The target was large ribosomal subunit protein uL18 from Desulforamulus reducens.

Target sequence: MLTKPDRKAIRAKRRRRVRNKILGTAARPRLNVFRSLNNMYAQLIDDETGVTVVAASTLSPELKETFKNGGNVEAAKAVGDLVGKLALEKGIKEVVFDRAGYLYHGRVKALAEAAREAGLDF

Starting antibody Fv, numbered sequentially along each chain: VH: EVQLLESGGGLVQPGGSLRLSCAASGFTEAYLGESWVRQAPGKGLEWVSTILENFGATYDAESVKGRFTISRDNSKNTLYLQMNSLRAEDTAVYYCAKTPPGPGFGSSYAALDPWGQGTLVTVSS VL: QSALTQPRSVSGSPGQSVTISCTGTRSLADPENFVSWYQQHPGKAPKVIIYDNSKRPSGVPDRFSGSKSGNTASLTISGLQAEDEADYYCSAREGEKILFGGGTKVTVL

Predicted structure:
């Protein structure tokens, strides 16, 4: 009981409040990235509704035949380009970048720079 | 407060089928991943299956591949596990668990919070 | 079958520290293969106490700490209290799959 976390501190809603100032909105969604051994993932999140507005990854139909192994910088560039283009198709130009727990280099950096080159402002 | 509630467990004969449900209540938000994890009586945790719905991906443990199918109904905010060709070794408490996307929590879909309370599946003659 | 190896049990007296190791294959040494730790009391669901190798969710006491070096992750409980008596599991990826360690029972003497 003494160490029982505040119920709202564990819940995703309170986690958004505790995560500091990297919060997305419909007009300026949060560009969230993560990676696995063989894949690279990006999504644009409206944190006010909990909705993913755009998602792109090395598993996307546009990319999965091109990259047999999506765990490299070139695949990350392609994911960044794709997520940026999909965002612009929905009228989204401004995002808040969230590198999560990753360092800004390698695949994460390549994704972010490709998204900027595609037209996203952040 | 978001709560996860599993249901659909019960007693079933070998070769039978069950469908487990995991209903989420409270504020709805995007989750990075949604998983089933099981625990046989007196044993440790064993990952069963994960869905990354926003990316059209599912991953299954080898022990259940081809027999279990994870899926999601977004309109009901409910995760499912269809279990077919059940075997005695599938007897376990089945938990659902989710991974919120960053920031500040979970740099991978392997970090699981919250968890449901579990539903018992018993496969016996 | 777990590829993450934990001791079956560790024990300590109140106020002491205990450390649980979690040793994996070479894939665990990848600096971006993040380790989580779960606490499970009898009859209860697991609860995350460490994520991203060393970070604590809100509400988890700071006497719980985690680290990873090479292919070994560690959970340390300092200032051991009776309520810390539970089973503890590490978790990480292998490829796209999620692995759990076999679990460690912590006993408070």
């Amino acid at each position: 009981m003494l160490t029982k976390p505040d119920r709202k501190a564990i819940r995703a809603k309170r986690r958004r409040r505790v995560r500091n100032k990297i919060l997305g909105t419909a007009a300026r969604p949060r560009l969230n990235v993560f990676r696995s051994l063989n894949n690279m993932y990006a999504q644009l999140i409206d944190d006010e509704t909990g909705v993913t507005v755009v998602a792109a990854s090395t598993l996307s139909p546009e990319l999965k035949e091109t990259f047999k192994n999506g765990g490299n910088v070139e695949a990350a560039k392609a994911v960044g380009d794709l997520v940026g283009k999909l965002a612009l198709e929905k009228g989204i130009k401004e995002v808040v970048f969230d590198r999560a727990g990753y360092l800004y280099h390698g695949r994460v950096k390549a994704l972010a720079e490709a998204a900027r080159e595609a037209g996203l402002d952040f | 407060e978001v709560q996860l509630l599993e249901s659909g467990g019960g007693l079933v004969q070998p070769g039978g089928s069950l469908r487990l449900s995991c209903a989420a209540s409270g504020f709805t938000e995007a989750y990075l991943g949604e998983s089933w994890v099981r625990q046989a009586p007196g044993k440790g945790l064993e990952w069963v299956s994960t869905i990354l719905e926003n990316f059209g991906a599912t991953y299954d443990a080898e022990s259940v591949k081809g027999r279990f199918t994870i899926s999601r109904d977004n309109s009901k905010n409910t995760l499912y596990l269809q279990m077919n060709s059940l075997r005695a070794e599938d007897t376990a408490v089945y938990y659902c668990a989710k991974t919120p996307p960053g920031p500040g929590f979970g740099s991978s879909y392997a970090a699981l919070d919250p968890w449901g309370q579990g539903t018992l599946v018993t496969v016996s003659s | 079958q777990s590829a993450l190896t934990q001791p079956r049990s560790v024990s300590g007296s109140p106020g002491q520290s205990v450390t649980i190791s979690c040793t994996g294959t070479r894939s665990l040494a990848d600096p971006e293969n993040f380790v989580s730790w779960y606490q499970q009391h009898p009859g209860k669901a697991p609860k995350v106490i460490i994520y991203d190798n060393s970070k604590r969710p809100s509400g988890v006491p700071d006497r719980f700490s985690g680290s990873k070096s090479g292919n070994t992750a560690s959970l340390t409980i300092s200032g051991l209290q009776a309520e810390d008596e539970a089973d503890y599991y590490c978790s990480a990826r292998e490829g796209e799959k999620i692995l759990f360690g076999g679990g460690t029972k912590v006993t408070v003497l």

Every structure and binding outcome here was computed, and none was measured.

## Variant 1: heavy-chain G102F

With G102F in CDR-H3, predicted binding was weaker. The glycine backbone had hydrogen-bonded to target R30. Phenylalanine lost that bond and only grazed target D98 in a shifted pose, although heavy-chain N54 gained a hydrogen bond to target Q43.

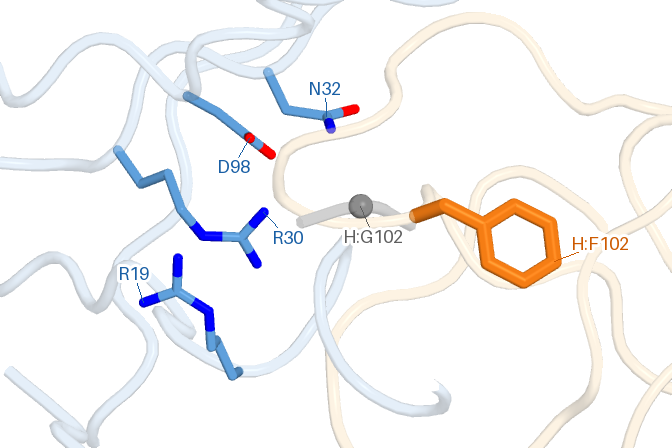
Heavy-chain G102F near target R19, R30, N32 and D98, with the old side chain gray, the new one orange and target residues blue. Throughout, dashed lines are the polar contacts of just the one model drawn; the text follows the consensus of the predictions, so the two can differ.

## Variant 2: heavy-chain G102L

G102L also decreased predicted affinity. The bond to target R30 was again lost, and leucine lay against target F34 and Y41 in a different pose. Together, the two substitutions suggested that the loop needed glycine's small size or backbone freedom here.

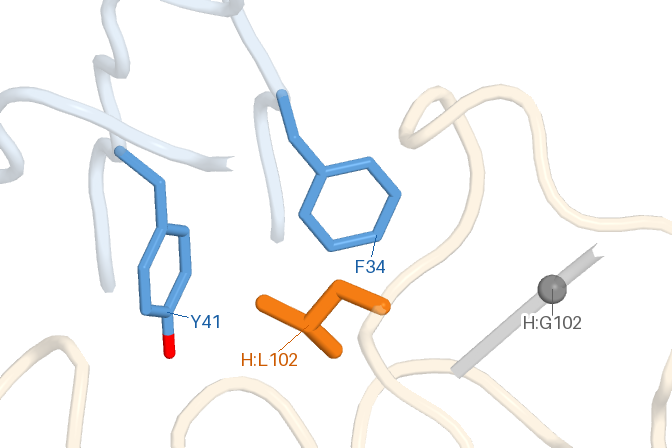
Heavy-chain G102L with target F34 and Y41, the old binder overlaid on the new pose.

## Variant 3: heavy-chain Y59R

The CDR-H2 mutation Y59R was predicted to bind worse. Tyrosine had hydrogen-bonded to target Y41, whereas arginine merely brushed Y41 and S36. The pose shifted, and light-chain E96 lost its bond to target N39. A flexible cation apparently could not replace the rigidly held hydroxyl.

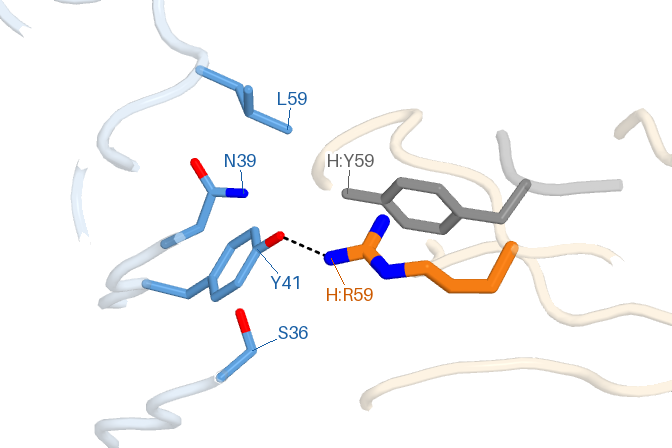
Heavy-chain Y59R near target S36, N39, Y41 and L59.

## Variant 4: light-chain A29I

A29I in CDR-L1 improved predicted binding, and this variant became the parent. Neither residue made a lasting target contact, so any effect was presumably indirect. In the shifted pose, heavy-chain E29 formed a salt bridge with target R19, and heavy-chain F105 packed against target Y102 and V108.

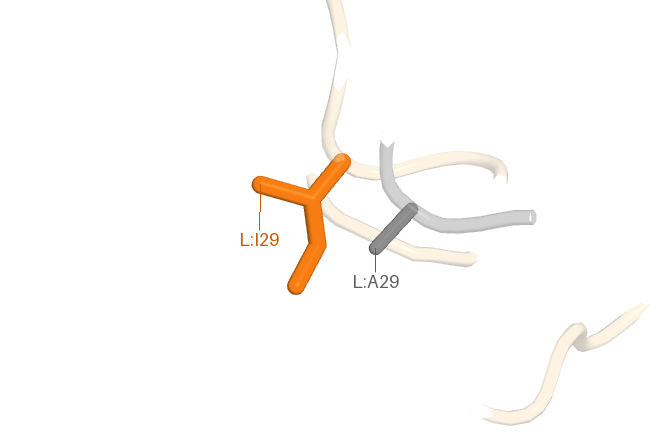
Light-chain A29I, with no target residue close enough to be drawn.

## Variant 5: heavy-chain P101T and S107P

Predicted affinity increased with these CDR-H3 mutations, and both were carried forward. Threonine retained proline's packing against target I45 and added hydrogen bonds to target R30 and, through backbone, N32. Unlike proline, it offered a hydroxyl and an amide hydrogen to this partly polar surface. P107 lost serine's faint contact with target F34 but may have stiffened the loop. Neither mutation was tested alone.

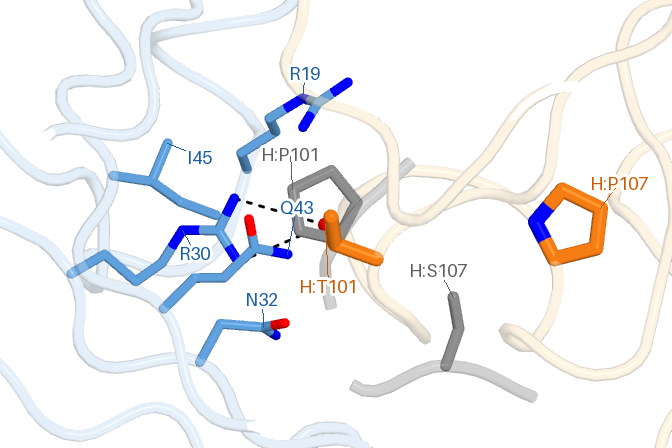
Heavy-chain P101T and S107P, with target R19, R30, N32, Q43 and I45.

## Variant 6: heavy-chain A30W and Y109L

This pair was predicted to bind far worse. In CDR-H1, alanine had fitted against target I45 and G50. Tryptophan contacted Q43, I45 and T52 instead, and the pose shifted. In CDR-H3, tyrosine had spanned target F34 and Y102, while leucine reached only F34. Crowding, lost aromatic packing or both could have been responsible.

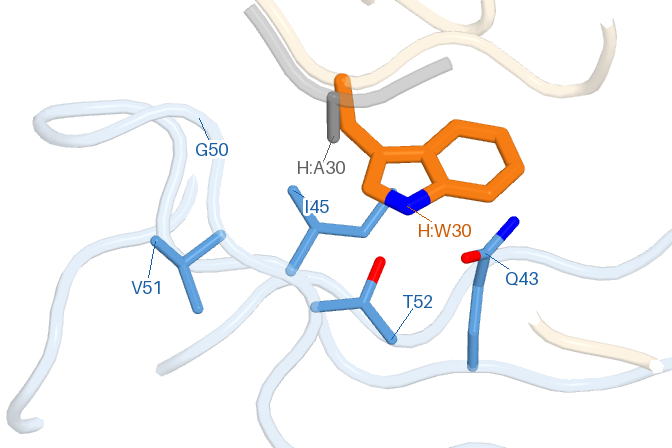
Heavy-chain A30W near target Q43, I45, G50 and T52.

## Variant 7: heavy-chain L32F and F105A

Predicted binding was stronger with L32F and F105A, making this the new parent. Leucine in CDR-H1 had touched only target F34, but the broader phenylalanine ring reached Y41 too, plausibly suiting that aromatic patch. A105 gave up the contact with target L23, and heavy-chain Y31 gained a backbone hydrogen bond to target Q43. The mutations' separate contributions remained unknown.

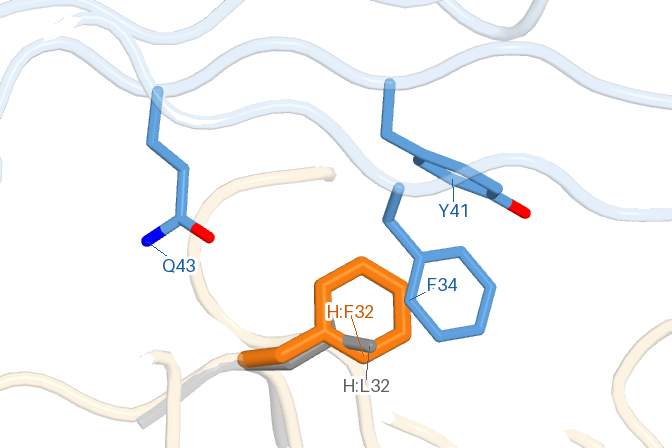
Heavy-chain L32F with target F34, Y41 and Q43.

## Variant 8: heavy-chain A30L and Y59V

Combining A30L with Y59V sharply reduced predicted binding. Leucine kept alanine's contact with target G50 but lost I45, and the short, nonpolar valine could not preserve the hydrogen bond to target Y41. The bond between heavy-chain Y31 and target Q43 also disappeared as the pose moved.

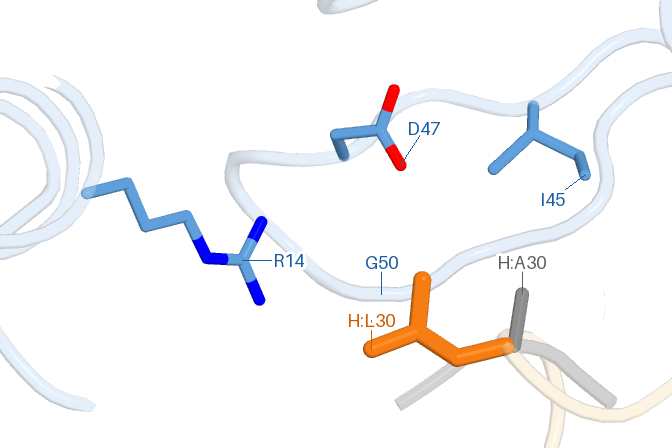
Heavy-chain A30L near target R14, I45, D47 and G50.

## Variant 9: heavy-chain T28I and P103L

T28I with P103L left predicted binding essentially unchanged, and the parent was retained. Either residue at position 28 only skimmed target T49 and G50. Proline had packed against target I22, L23 and R30, while leucine met R19 and R30, perhaps an even exchange of nonpolar contact.

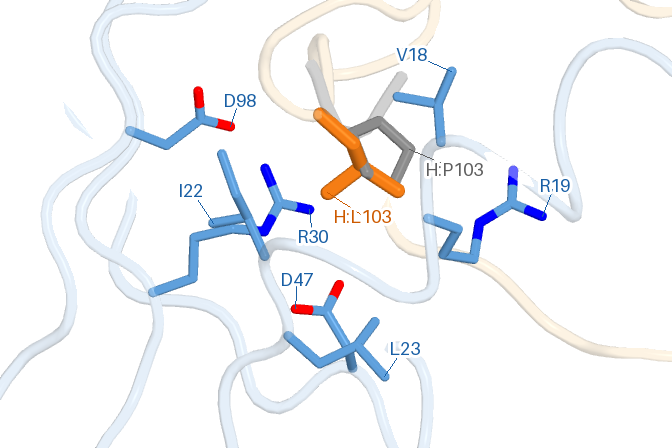
Heavy-chain P103L near target R19, I22, L23 and R30.

## Variant 10: light-chain F34G and G95Y

Predicted affinity decreased with F34G and G95Y. Glycine removed the CDR-L1 ring that had rested on target G101 and Y102, while the CDR-L3 tyrosine turned slight contacts with target S36 and L37 into packing. The shifted pose also separated heavy-chain F32 from target Y41. The new contacts apparently did not offset the losses.

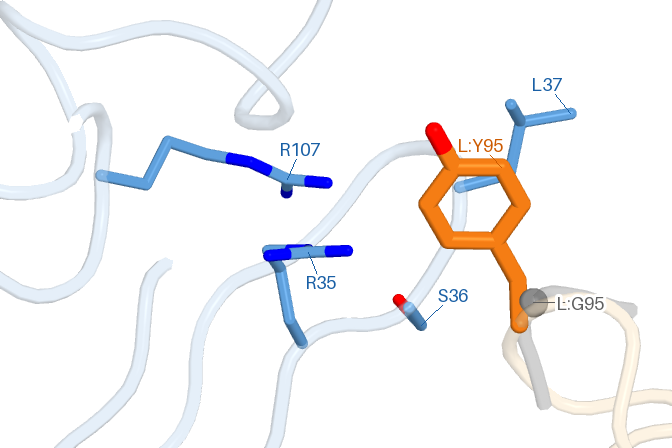
Light-chain G95Y with target R35, S36, L37 and R107, the old binder overlaid on the new pose.

## Variant 11: heavy-chain P103Y and light-chain E96N

Predicted binding was much weaker for this combination. Tyrosine lost proline's packing against target I22, L23 and R30, and scarcely reached R19 and K21. Glutamate had hydrogen-bonded to target S36, N39 and Y41, but the shorter, neutral asparagine only brushed S36. Either loss could have mattered.

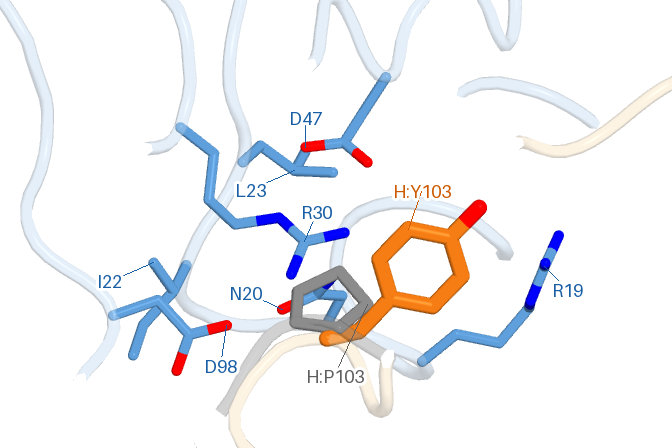
Heavy-chain P103Y near target R19, I22, L23 and R30.

## Variant 12: heavy-chain T101Y and light-chain E32K

T101Y with E32K was predicted to bind much worse. Tyrosine added contacts with target F34 and Q43 but lost the hydrogen bond to R30. Glutamate had formed a salt bridge with target R35, packed against Y102 and accepted a hydrogen bond from the L103 backbone. Lysine kept none of these, consistent with charge repulsion, and the salt bridge from light-chain D30 to target R35 also broke.

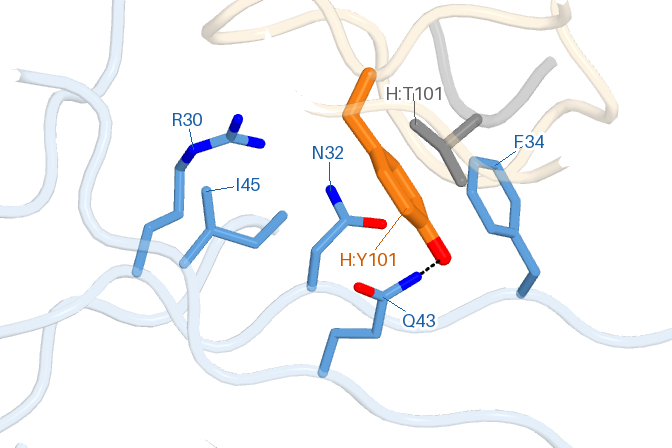
Heavy-chain T101Y with target R30, N32, F34, Q43 and I45.

## Variant 13: heavy-chain A30L and light-chain E32H

Predicted affinity fell steeply with A30L and E32H. Leucine kept target I45 and G50 and added V51, yet the bonds from heavy-chain Y31 to target Q43 and heavy-chain T101 to target R30 vanished. Histidine made only a backbone hydrogen bond to target R35, probably a poor substitute for glutamate's charge pairing.

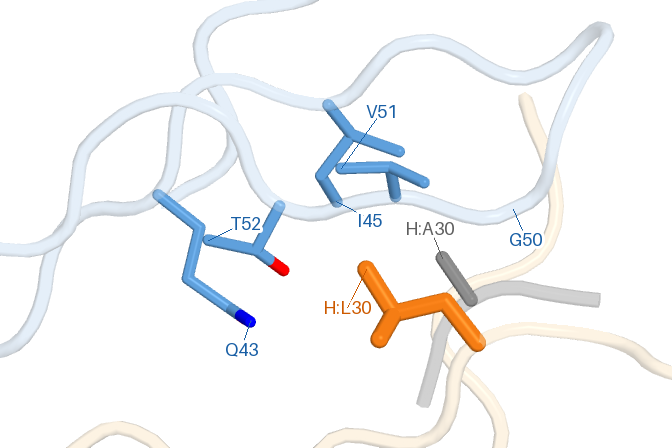
Heavy-chain A30L near target Q43, I45, G50 and V51.

## Variant 14: heavy-chain F32L and N54D

Reverting F32L while adding N54D reduced predicted binding. Leucine held target F34 but lost Y41. Aspartate kept asparagine's hydrogen bond to target T52 and added one to Q43. The result fitted a benefit from F32, although a cost from the new charge could not be excluded.

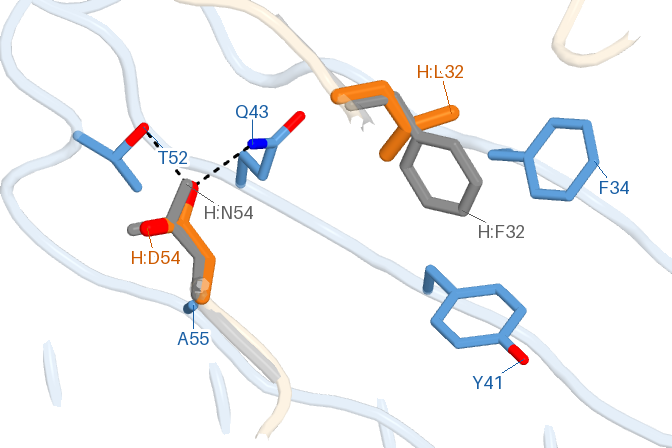
Heavy-chain N54D and F32L with target F34, Y41, Q43, T52 and A55.

## What the predictions favored

Variant 7 was the best design, carrying light-chain A29I and heavy-chain L32F, P101T, F105A and S107P. It was predicted to bind far better than the starting antibody, with a confidently modelled interface.

Final sequence: VH: EVQLLESGGGLVQPGGSLRLSCAASGFTEAYFGESWVRQAPGKGLEWVSTILENFGATYDAESVKGRFTISRDNSKNTLYLQMNSLRAEDTAVYYCAKTPTGPGAGPSYAALDPWGQGTLVTVSS VL: QSALTQPRSVSGSPGQSVTISCTGTRSLIDPENFVSWYQQHPGKAPKVIIYDNSKRPSGVPDRFSGSKSGNTASLTISGLQAEDEADYYCSAREGEKILFGGGTKVTVL

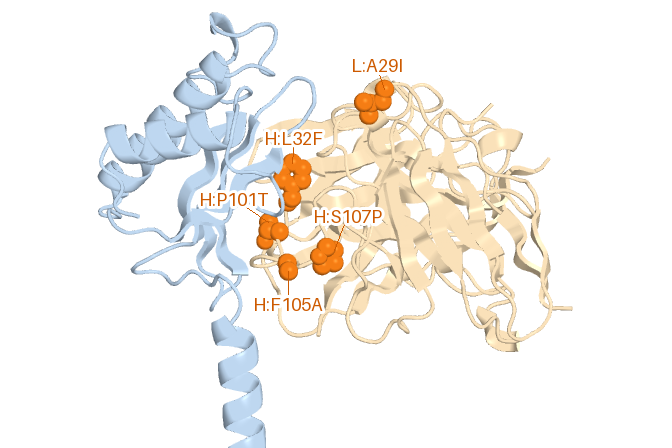
The final complex, with the target pale blue, the binder pale orange and side chains differing from the start as orange spheres.

The predictions favored aromatic side chains against the target's strands and adjoining loop: heavy-chain F32 on target F34 and Y41, heavy-chain Y109 on target F34 and Y102, and light-chain F34 on target G101 and Y102. Heavy-chain F55, never varied, covered target Y41 to Q43 and A55 to S57.

Favored polar partners were heavy-chain Y59 for target Y41, heavy-chain T101 for target R30, acidic light-chain D30 and E32 for target R35, and light-chain E96 for target S36, N39 and Y41. Heavy-chain position 103 tolerated proline or leucine beside target R30.

The predictions argued against enlarging heavy-chain G102 or replacing heavy-chain Y59. On evidence from paired mutations only, they also disfavored bulk at heavy-chain A30, tyrosine at heavy-chain positions 101 and 103, and removal of either light-chain glutamate, E32 or E96.